The target is WD repeat, SAM and U-box domain-containing protein 1 from Zootermopsis nevadensis, possibly just one portion of it. The binder is an 88-residue minibinder. All structures and effects on binding here are computed estimates, not measurements.

Target sequence: MVEVAERVREANLSGGQLLTLSCDEILDILQIDNEEDRKKLNVHLYWLRNEDKGIPEVPVDTDIPHEFLCPITHEIMHDPVICSDGFTYEWAAINEWFLSGKFSSPMTNAHLTDTQLTSNTNLKTRICQFLYGESVP

Starting design: NSSSNYSRKEIIDKLIDYLSYVEKELDNENFDYDRAAFVMRLIADPLLSDPKVMRFLRRIRRAFRRGKSKEVIKKILREFMEYLRQQR

In silico complex, binder last:
């Protein structure tokens, strides 16, 4: 995507336009016709618009349970979801993985039987109790 | 259609160059933080399998959105660049 990054810089696309315009409008402005670049751009736009749900910073020496960390991002999960491989991931991270055209397990590289994701509400509650000392709605 | 296949080392170097550019531009009152976050992620696309790269990008994006001080953001950028130099 380095060449696409250069086109974004040259096209004078603003952050506001990147947050609001449709992917097709952005592709037209960037003059991108390549289907692989279209798929990747859509993933990066999704991340730009949906990254950071306001998870508080944790003190540097905090002993964070390993199960609270996304296997892809290695960060505390805001929206933990169960994948068909039996692992739990940050929703935005596994969704980016699928949108990039990858249908293998991020953990095992095995082919996934489906890309259905189910909220891990138990883990989300435990993470929120760890972070805030309370239940999450 | 360009035949611009970049090696991992070249991608790392381009990302470091852009991060350095961003560090200097943070003093600009009209700096477009959302655009910069997007450009960083596009350059870093071949490196996103590295969890620490993803973590640094999230830290920077979060710092931008939460209005952290320029000094906090510059510290994160410098840490990211140092990590990337170790990965070359």
């Amino acid at each position: 995507m380095v060449e696409v990054a250069e086109r974004v810089r040259e096209a004078n696309l603003s952050g506001g336009q990147l947050l609001t315009l449709s992917c097709d409008e952005i592709l037209d402005i960037l003059q991108i016709d390549n289907e692989e670049d279209r798929k990747k751009l859509n993933v990066h736009l999704y991340w730009l618009r949906n990254e950071d749900k306001g998870i508080p910073e944790v003190p540097v020496d905090t002993d964070i349970p390993h199960e609270f960390l996304c296997p892809i991002t290695h960060e505390i999960m805001h929206d933990p979801v169960i994948c068909s491989d039996g692992f739990t991931y940050e929703w935005a991270a596994i969704n980016e993985w699928f949108l990039s055209g990858k249908f293998s397990s991020p953990m095992t590289n095995a082919h996934l039987t489906d890309t259905q994701l189910t909220s891990n509400t138990n883990l989300k509650t435990r993470i929120c109790q760890f972070l805030y000392g309370e239940s999450v709605p | 259609n360009s035949s611009s296949n970049y090696s991992r080392k070249e991608i790392i170097d381009k990302l470091i160059d852009y991060l350095s550019y961003v560090e200097k531009e943070l003093d600009n009152e009209n700096f477009d933080y959302d655009r910069a976050a997007f450009v960083m992620r596009l350059i870093a696309d071949p490196l996103l399998s590295d969890p620490k790269v993803m973590r640094f990008l999230r830290r920077i994006r979060r710092a931008f959105r939460r209005g952290k001080s320029k000094e906090v953001i510059k510290k994160i950028l410098r840490e990211f660049m140092e990590y990337l130099r170790q990965q070359r």

The binder's second helix makes most of the contact. Its F38 sits among target V8, L18, L41, H44, L45 and L48, and its L42 lies against target M1, V4, A5 and H44. On either side, binder R35 hydrogen-bonds to the target backbone and binder D45 forms a salt bridge with target K40. The first helix meets target V2 and R9, while the third presents arginines to target E51, D52 and E75.

Each step changes the working design, the best one so far.

## Step 1: positions 21 and 54

What happens to predicted binding with Y to E at position 21 and M to V at position 54? It likely goes up.

In the first helix, Y21 only grazes target R9, whereas E21 forms a salt bridge with it. In the third, V54 settles against target H74, replacing methionine's faint contacts with target W47 and T73. The new charge pair is a plausible cause, though the substitutions are not tested separately. Both enter the working design.

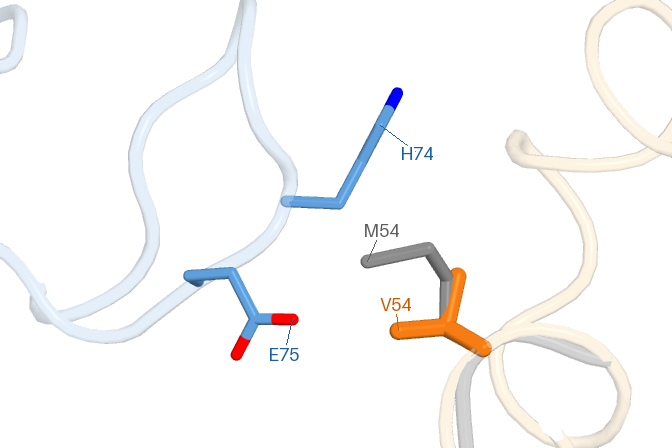
M to V at position 54 near target H74 and E75, old binder overlaid on the new pose, with the old side chain gray, the new one orange and target residues blue. These views use one predicted model apiece and draw its polar contacts as dashes; the discussion ignores those that don't recur across predictions.

## Step 2: positions 18 and 45

Would Y to I at position 18 and D to Y at position 45 make the binder better? Probably not; it looks far worse.

The variant cannot be placed reliably on the target, so its contacts are unknown. In the working design, Y18 rests against target R9, and D45 pairs with target K40 and hydrogen-bonds to target H44. A bulky, uncharged tyrosine cannot replace that salt bridge, which may contribute.

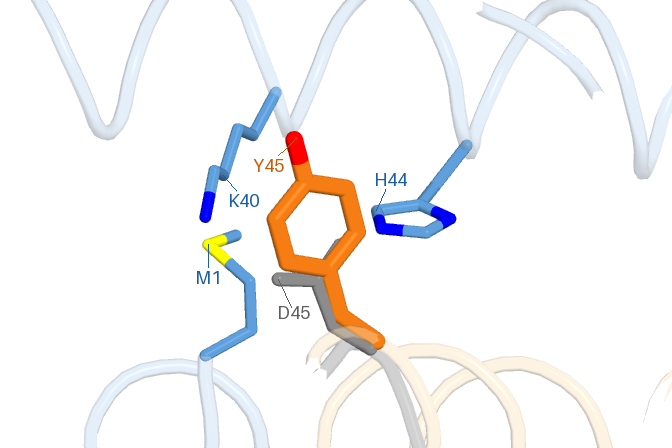
D to Y at position 45 near target M1, K40 and H44, with the variant overlaid on the earlier pose.

## Step 3: positions 41 and 43

True or false: R to V at position 41 with I to F at position 43 would outperform the working design. False, it is predicted to fall far short.

Binder R41 reaches target H44, W47, T73 and E75, while V41 keeps only H44. F43 presses against target V2, A5, E6 and R9, where isoleucine hardly makes contact, and the binder repositions. The larger ring may push the second helix out of place despite adding contacts.

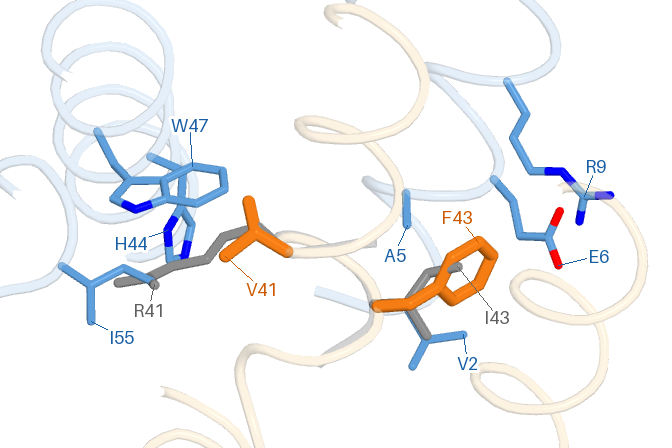
R to V at position 41 and I to F at position 43 near target V2, A5, R9, H44 and W47, old binder overlaid on the new pose.

## Step 4: positions 1 and 38

How does predicted binding respond to N to S at position 1 and F to N at position 38? It likely drops sharply.

No dependable bound arrangement emerges. Binder N1 only brushes the target, but F38 fills a pocket lined by target V8, L18, L41, L45 and L48. Putting a small polar amide among those hydrophobic side chains is the likelier problem.

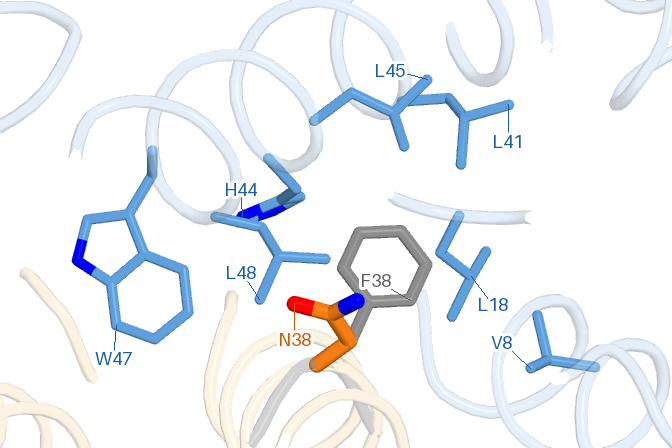
F to N at position 38 among target V8, L18, L41, H44, L45 and L48, with the variant overlaid on the earlier pose.

## Step 5: positions 42 and 59

Would L to Q at position 42 and R to D at position 59 improve the binder? Probably not; it looks much worse.

Q42 keeps leucine's neighbors, target M1, V4, A5 and H44, but brings a polar group to a mostly nonpolar patch. D59 loses arginine's contact with target V60 and reverses a charge on the helix facing the target's acidic residues. Either could hurt, as could the accompanying loss of binder R35's hydrogen bond to target R9.

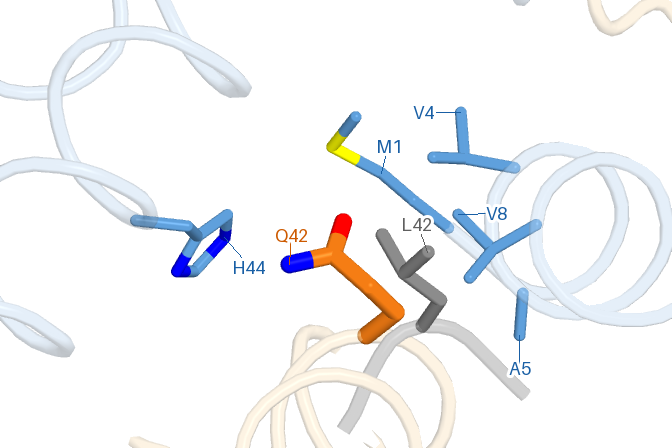
L to Q at position 42 beside target M1, V4, A5, V8 and H44.

## Step 6: positions 6 and 48

True or false: Y to L at position 6 with L to N at position 48 would beat the working design. False, it is expected to underperform.

Binder L6 touches target V2 just as tyrosine does, and binder position 48 only skims the target either way. Elsewhere, binder R62 loses its salt bridge with target D52. The contacts offer no clear explanation.

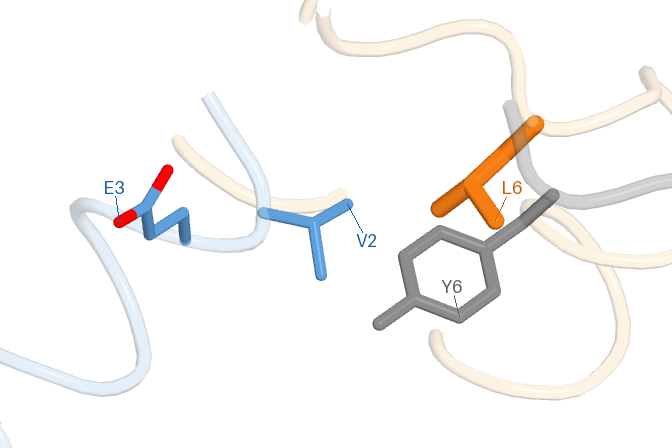
Y to L at position 6 beside target V2 and E3.

## Step 7: positions 34 and 39

What happens to modelled binding with D to V at position 34 and V to Y at position 39? It likely goes down.

V34 keeps aspartate's contacts with target G15 and L19 and adds target L48. Y39 lies against target A5 instead of R9. Binder Y18 also leaves target R9, and binder R35 loses its hydrogen bond to target L13, suggesting that the larger ring disturbs its neighbors.

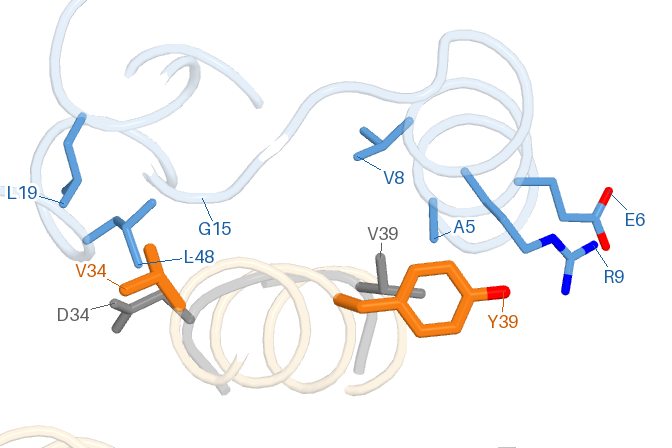
D to V at position 34 and V to Y at position 39 near target A5, R9, G15, L19 and L48.

## Step 8: positions 35 and 58

Would R to L at both positions 35 and 58 make the binder better? Probably not; it looks worse.

R35 donates hydrogen bonds to the backbone of target R9 and L13. Leucine's side chain cannot, and it only brushes that region. In the third helix, L58 trades salt bridges with target D52 and E75 for contact with target E51 and P56. Both losses of polar pairing may matter.

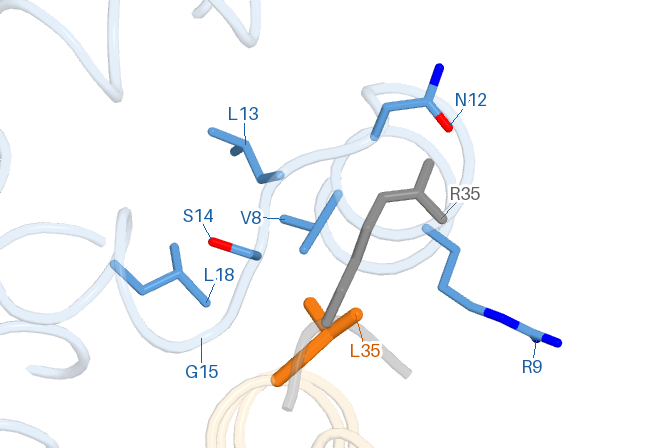
R to L at position 35 near target V8, R9, L13, S14, G15 and L18.

## Step 9: positions 35 and 45

True or false: R to Y at position 35 with D to L at position 45 would outperform the working design. False, it is predicted to do far worse.

Y35 lies against target V8, R9 and L13 without arginine's backbone hydrogen bonds. L45 retains target M1 but loses the bonds to target K40 and H44. Together with steps 2 and 8, this suggests that nonpolar contact cannot replace the polar anchors flanking the pocket.

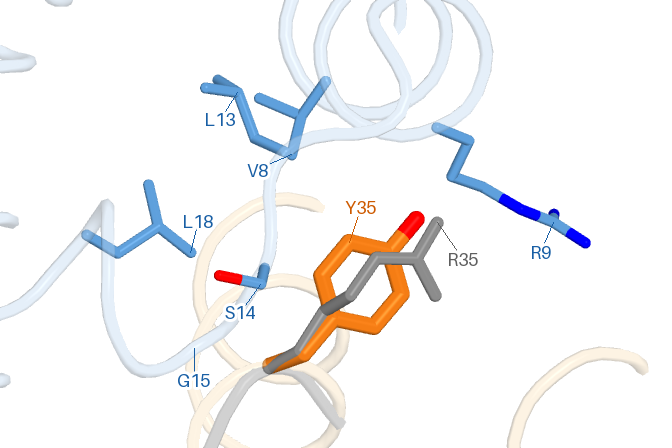
R to Y at position 35 near target V8, R9 and L13, old binder overlaid on the new pose.

## Step 10: positions 41 and 57

Where does predicted binding go with R to Q at position 41 and L to N at position 57? It likely goes down.

Q41 hydrogen-bonds to the backbone of target H44 but gives up arginine's reach to target W47, T73 and E75. N57 loses leucine's light touch on target W47. Asparagine also suits helices less well than leucine, so the cost could lie within the binder itself.

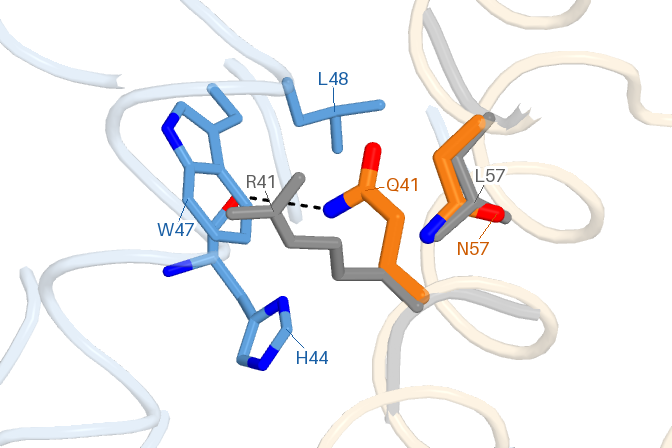
R to Q at position 41 and L to N at position 57 near target H44, W47 and L48, old binder overlaid on the new pose.

## Step 11: positions 34 and 38

Would D to E at position 34 and F to I at position 38 improve the binder? Probably not; it looks far worse.

E34 keeps the same partners, target G15 and L19. I38 touches target L18, L19 and L48 but loses V8, L41, H44 and L45. Isoleucine branches close to the backbone and may have the wrong shape to reach into the pocket, although the longer acid could share the blame.

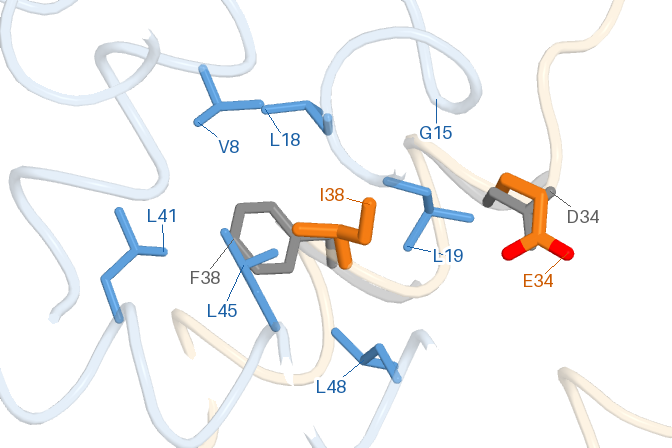
F to I at position 38 and D to E at position 34 near target V8, G15, L18, L19, L41 and L48.

## Step 12: positions 4 and 62

True or false: S to N at position 4 with R to K at position 62 would beat the working design. False, the two are predicted to roughly tie.

Binder position 4 only grazes target E3 either way. K62 gives up arginine's salt bridge with target D52 and lies against target E57. Keeping a positive charge near these acids may be enough. The working design stays unchanged.

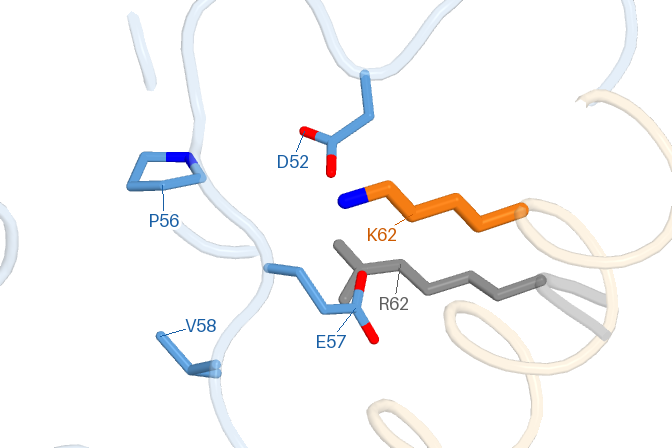
R to K at position 62 near target D52, P56, E57 and V58.

## Step 13: positions 38 and 42

What happens to predicted binding with F to W at position 38 and L to V at position 42? It likely stays put.

W38 keeps phenylalanine's contacts, reaches target L30 and hydrogen-bonds to the backbone of target H44. The smaller, still hydrophobic V42 trades target A5 for L41. The pocket appears to accept a larger ring, though a gain at one position could mask a loss at the other. Neither substitution is kept.

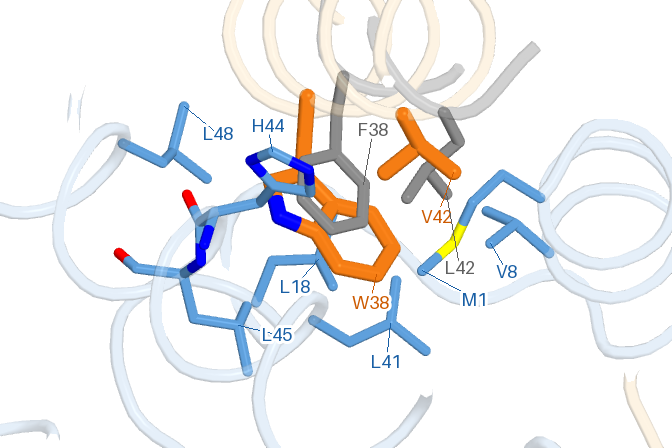
F to W at position 38 and L to V at position 42 near target M1, V8, L18, L41, H44 and L48.

## Step 14: positions 32 and 66

Would D to E at position 32 and R to M at position 66 make the binder better? Probably not; it looks much worse.

In the loop before the second helix, E32 preserves the hydrogen bond to the backbone of target G15 and takes over contact with target S14 from binder R35. M66 still touches target E57 but cannot form arginine's salt bridge. These modest differences do not readily explain so large a predicted drop.

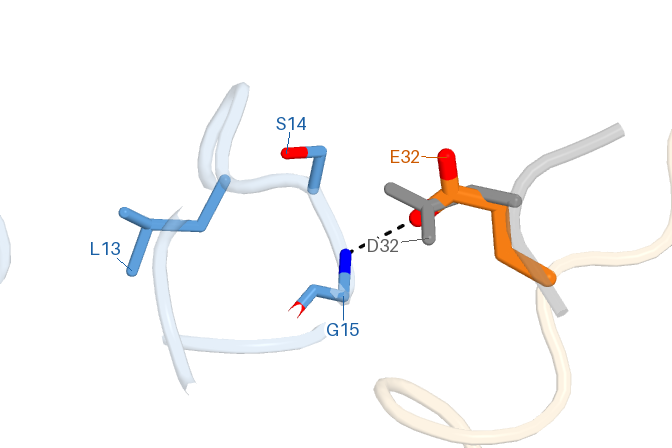
D to E at position 32 beside target L13, S14 and G15.

## Step 15: positions 38 and 41

True or false: F to L at position 38 with R to A at position 41 would outperform the working design. True, it is predicted to do better.

L38 keeps target V8, L18, H44 and L48 while losing L41 and L45. A41 sheds arginine's contacts and only skims target H44. The binder reseats, bringing its L42 against target L41, its V39 against target V8, and its R35 into a hydrogen bond with the V8 backbone.

The smaller pair may let the helix sit more snugly, though neither can be credited alone. Losing R41 is evidently tolerable here, so that loss need not explain steps 3 and 10. Both substitutions join the working design.

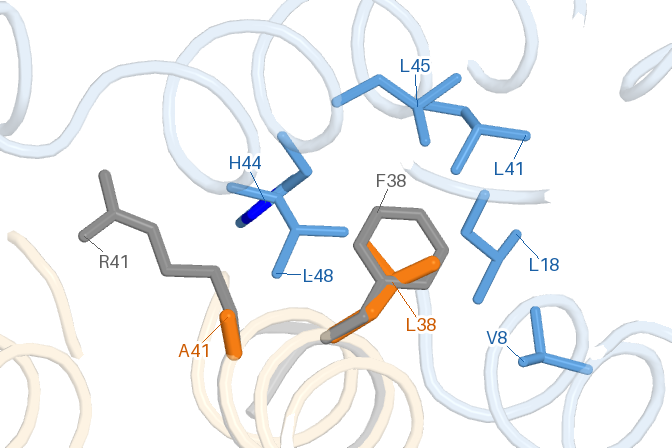
F to L at position 38 and R to A at position 41 near target V8, L18, L41, H44 and L48, old binder overlaid on the new pose.

## Step 16: positions 55 and 62

How does modelled binding respond to R to I at both positions 55 and 62? It likely goes down.

In the reseated binder, R55 hydrogen-bonds to target H78 and R62 pairs with target E75. I55 instead touches target E57, L131 and Y132, while I62 finds no lasting partner. Unlike the lysine in step 12, isoleucine removes the positive charge, which probably suits this acidic surface poorly.

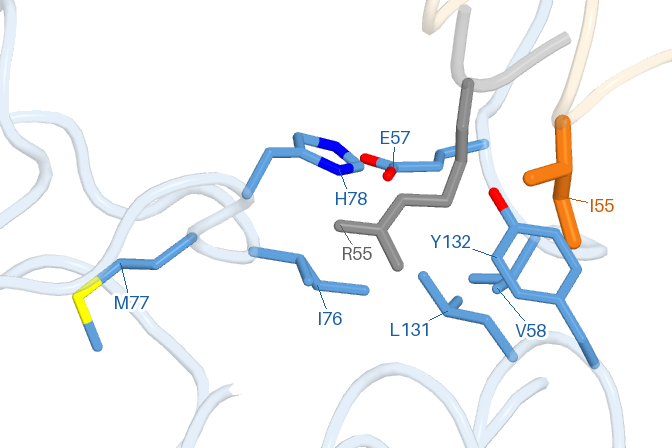
R to I at position 55 near target E57, H78, L131 and Y132.

## Step 17: positions 42 and 65

Would L to Y at position 42 and R to T at position 65 improve the binder? Probably not; it looks far worse.

Y42 gains target K40 and a hydrogen bond to target D37 but leaves M1 and A5. Binder D45 loses target M1 too. T65 keeps arginine's contact with target E51 and adds a hydrogen bond. Alongside the glutamine and valine variants, this suggests that position 42 prefers a compact, nonpolar side chain.

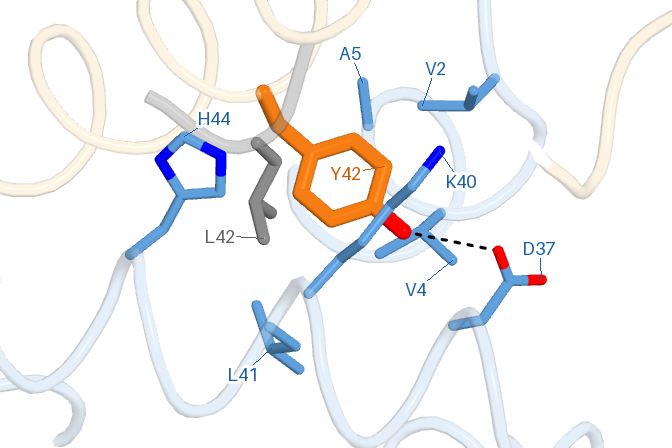
L to Y at position 42 near target V4, A5, D37, K40, L41 and H44.

## What the target wants

The best design comes from step 15 and is predicted to bind far better than the start, with a confidently modelled interface. It carries Y to E at position 21, M to V at position 54, F to L at position 38 and R to A at position 41.

Final design: NSSSNYSRKEIIDKLIDYLSEVEKELDNENFDYDRAALVMALIADPLLSDPKVVRFLRRIRRAFRRGKSKEVIKKILREFMEYLRQQR

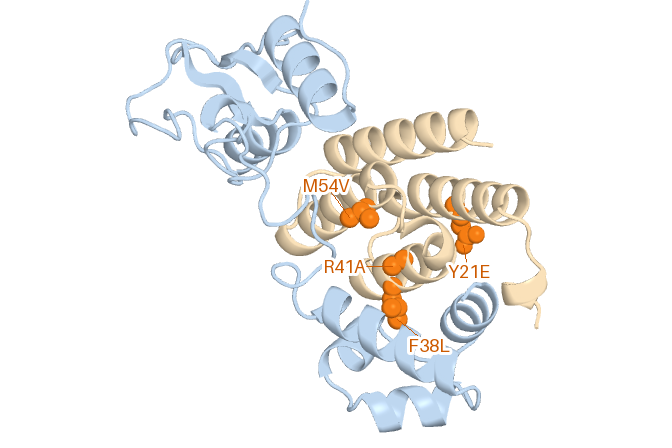
The final complex, with the target pale blue, the binder pale orange and the side chains that differ from the start as orange spheres.

Because substitutions come in pairs, lessons about single positions remain inferences. The predictions favor a hydrophobic center on the binder's second helix. Position 38 faces target V8, L18, H44 and L48, and does best as leucine paired with alanine at 41, though phenylalanine and tryptophan also fit. Position 42 suits leucine, or perhaps valine, against target M1 and V4.

Around that center, the predictions favor polar partners: binder R35 for the backbone of target V8, R9 and L13, binder D45 for target K40 and H44, and binder E21 for target R9. The third helix does best keeping its positive side chains, notably at 55, 58 and 62, toward target H78 and E75.

The predictions discourage asparagine or isoleucine at binder position 38, glutamine or tyrosine at 42, large rings at 39 and 43, and replacing the charged residues at 35 and 45 with leucine or tyrosine. Even lengthening aspartate to glutamate at 32 or 34 appears only in variants predicted to do much worse.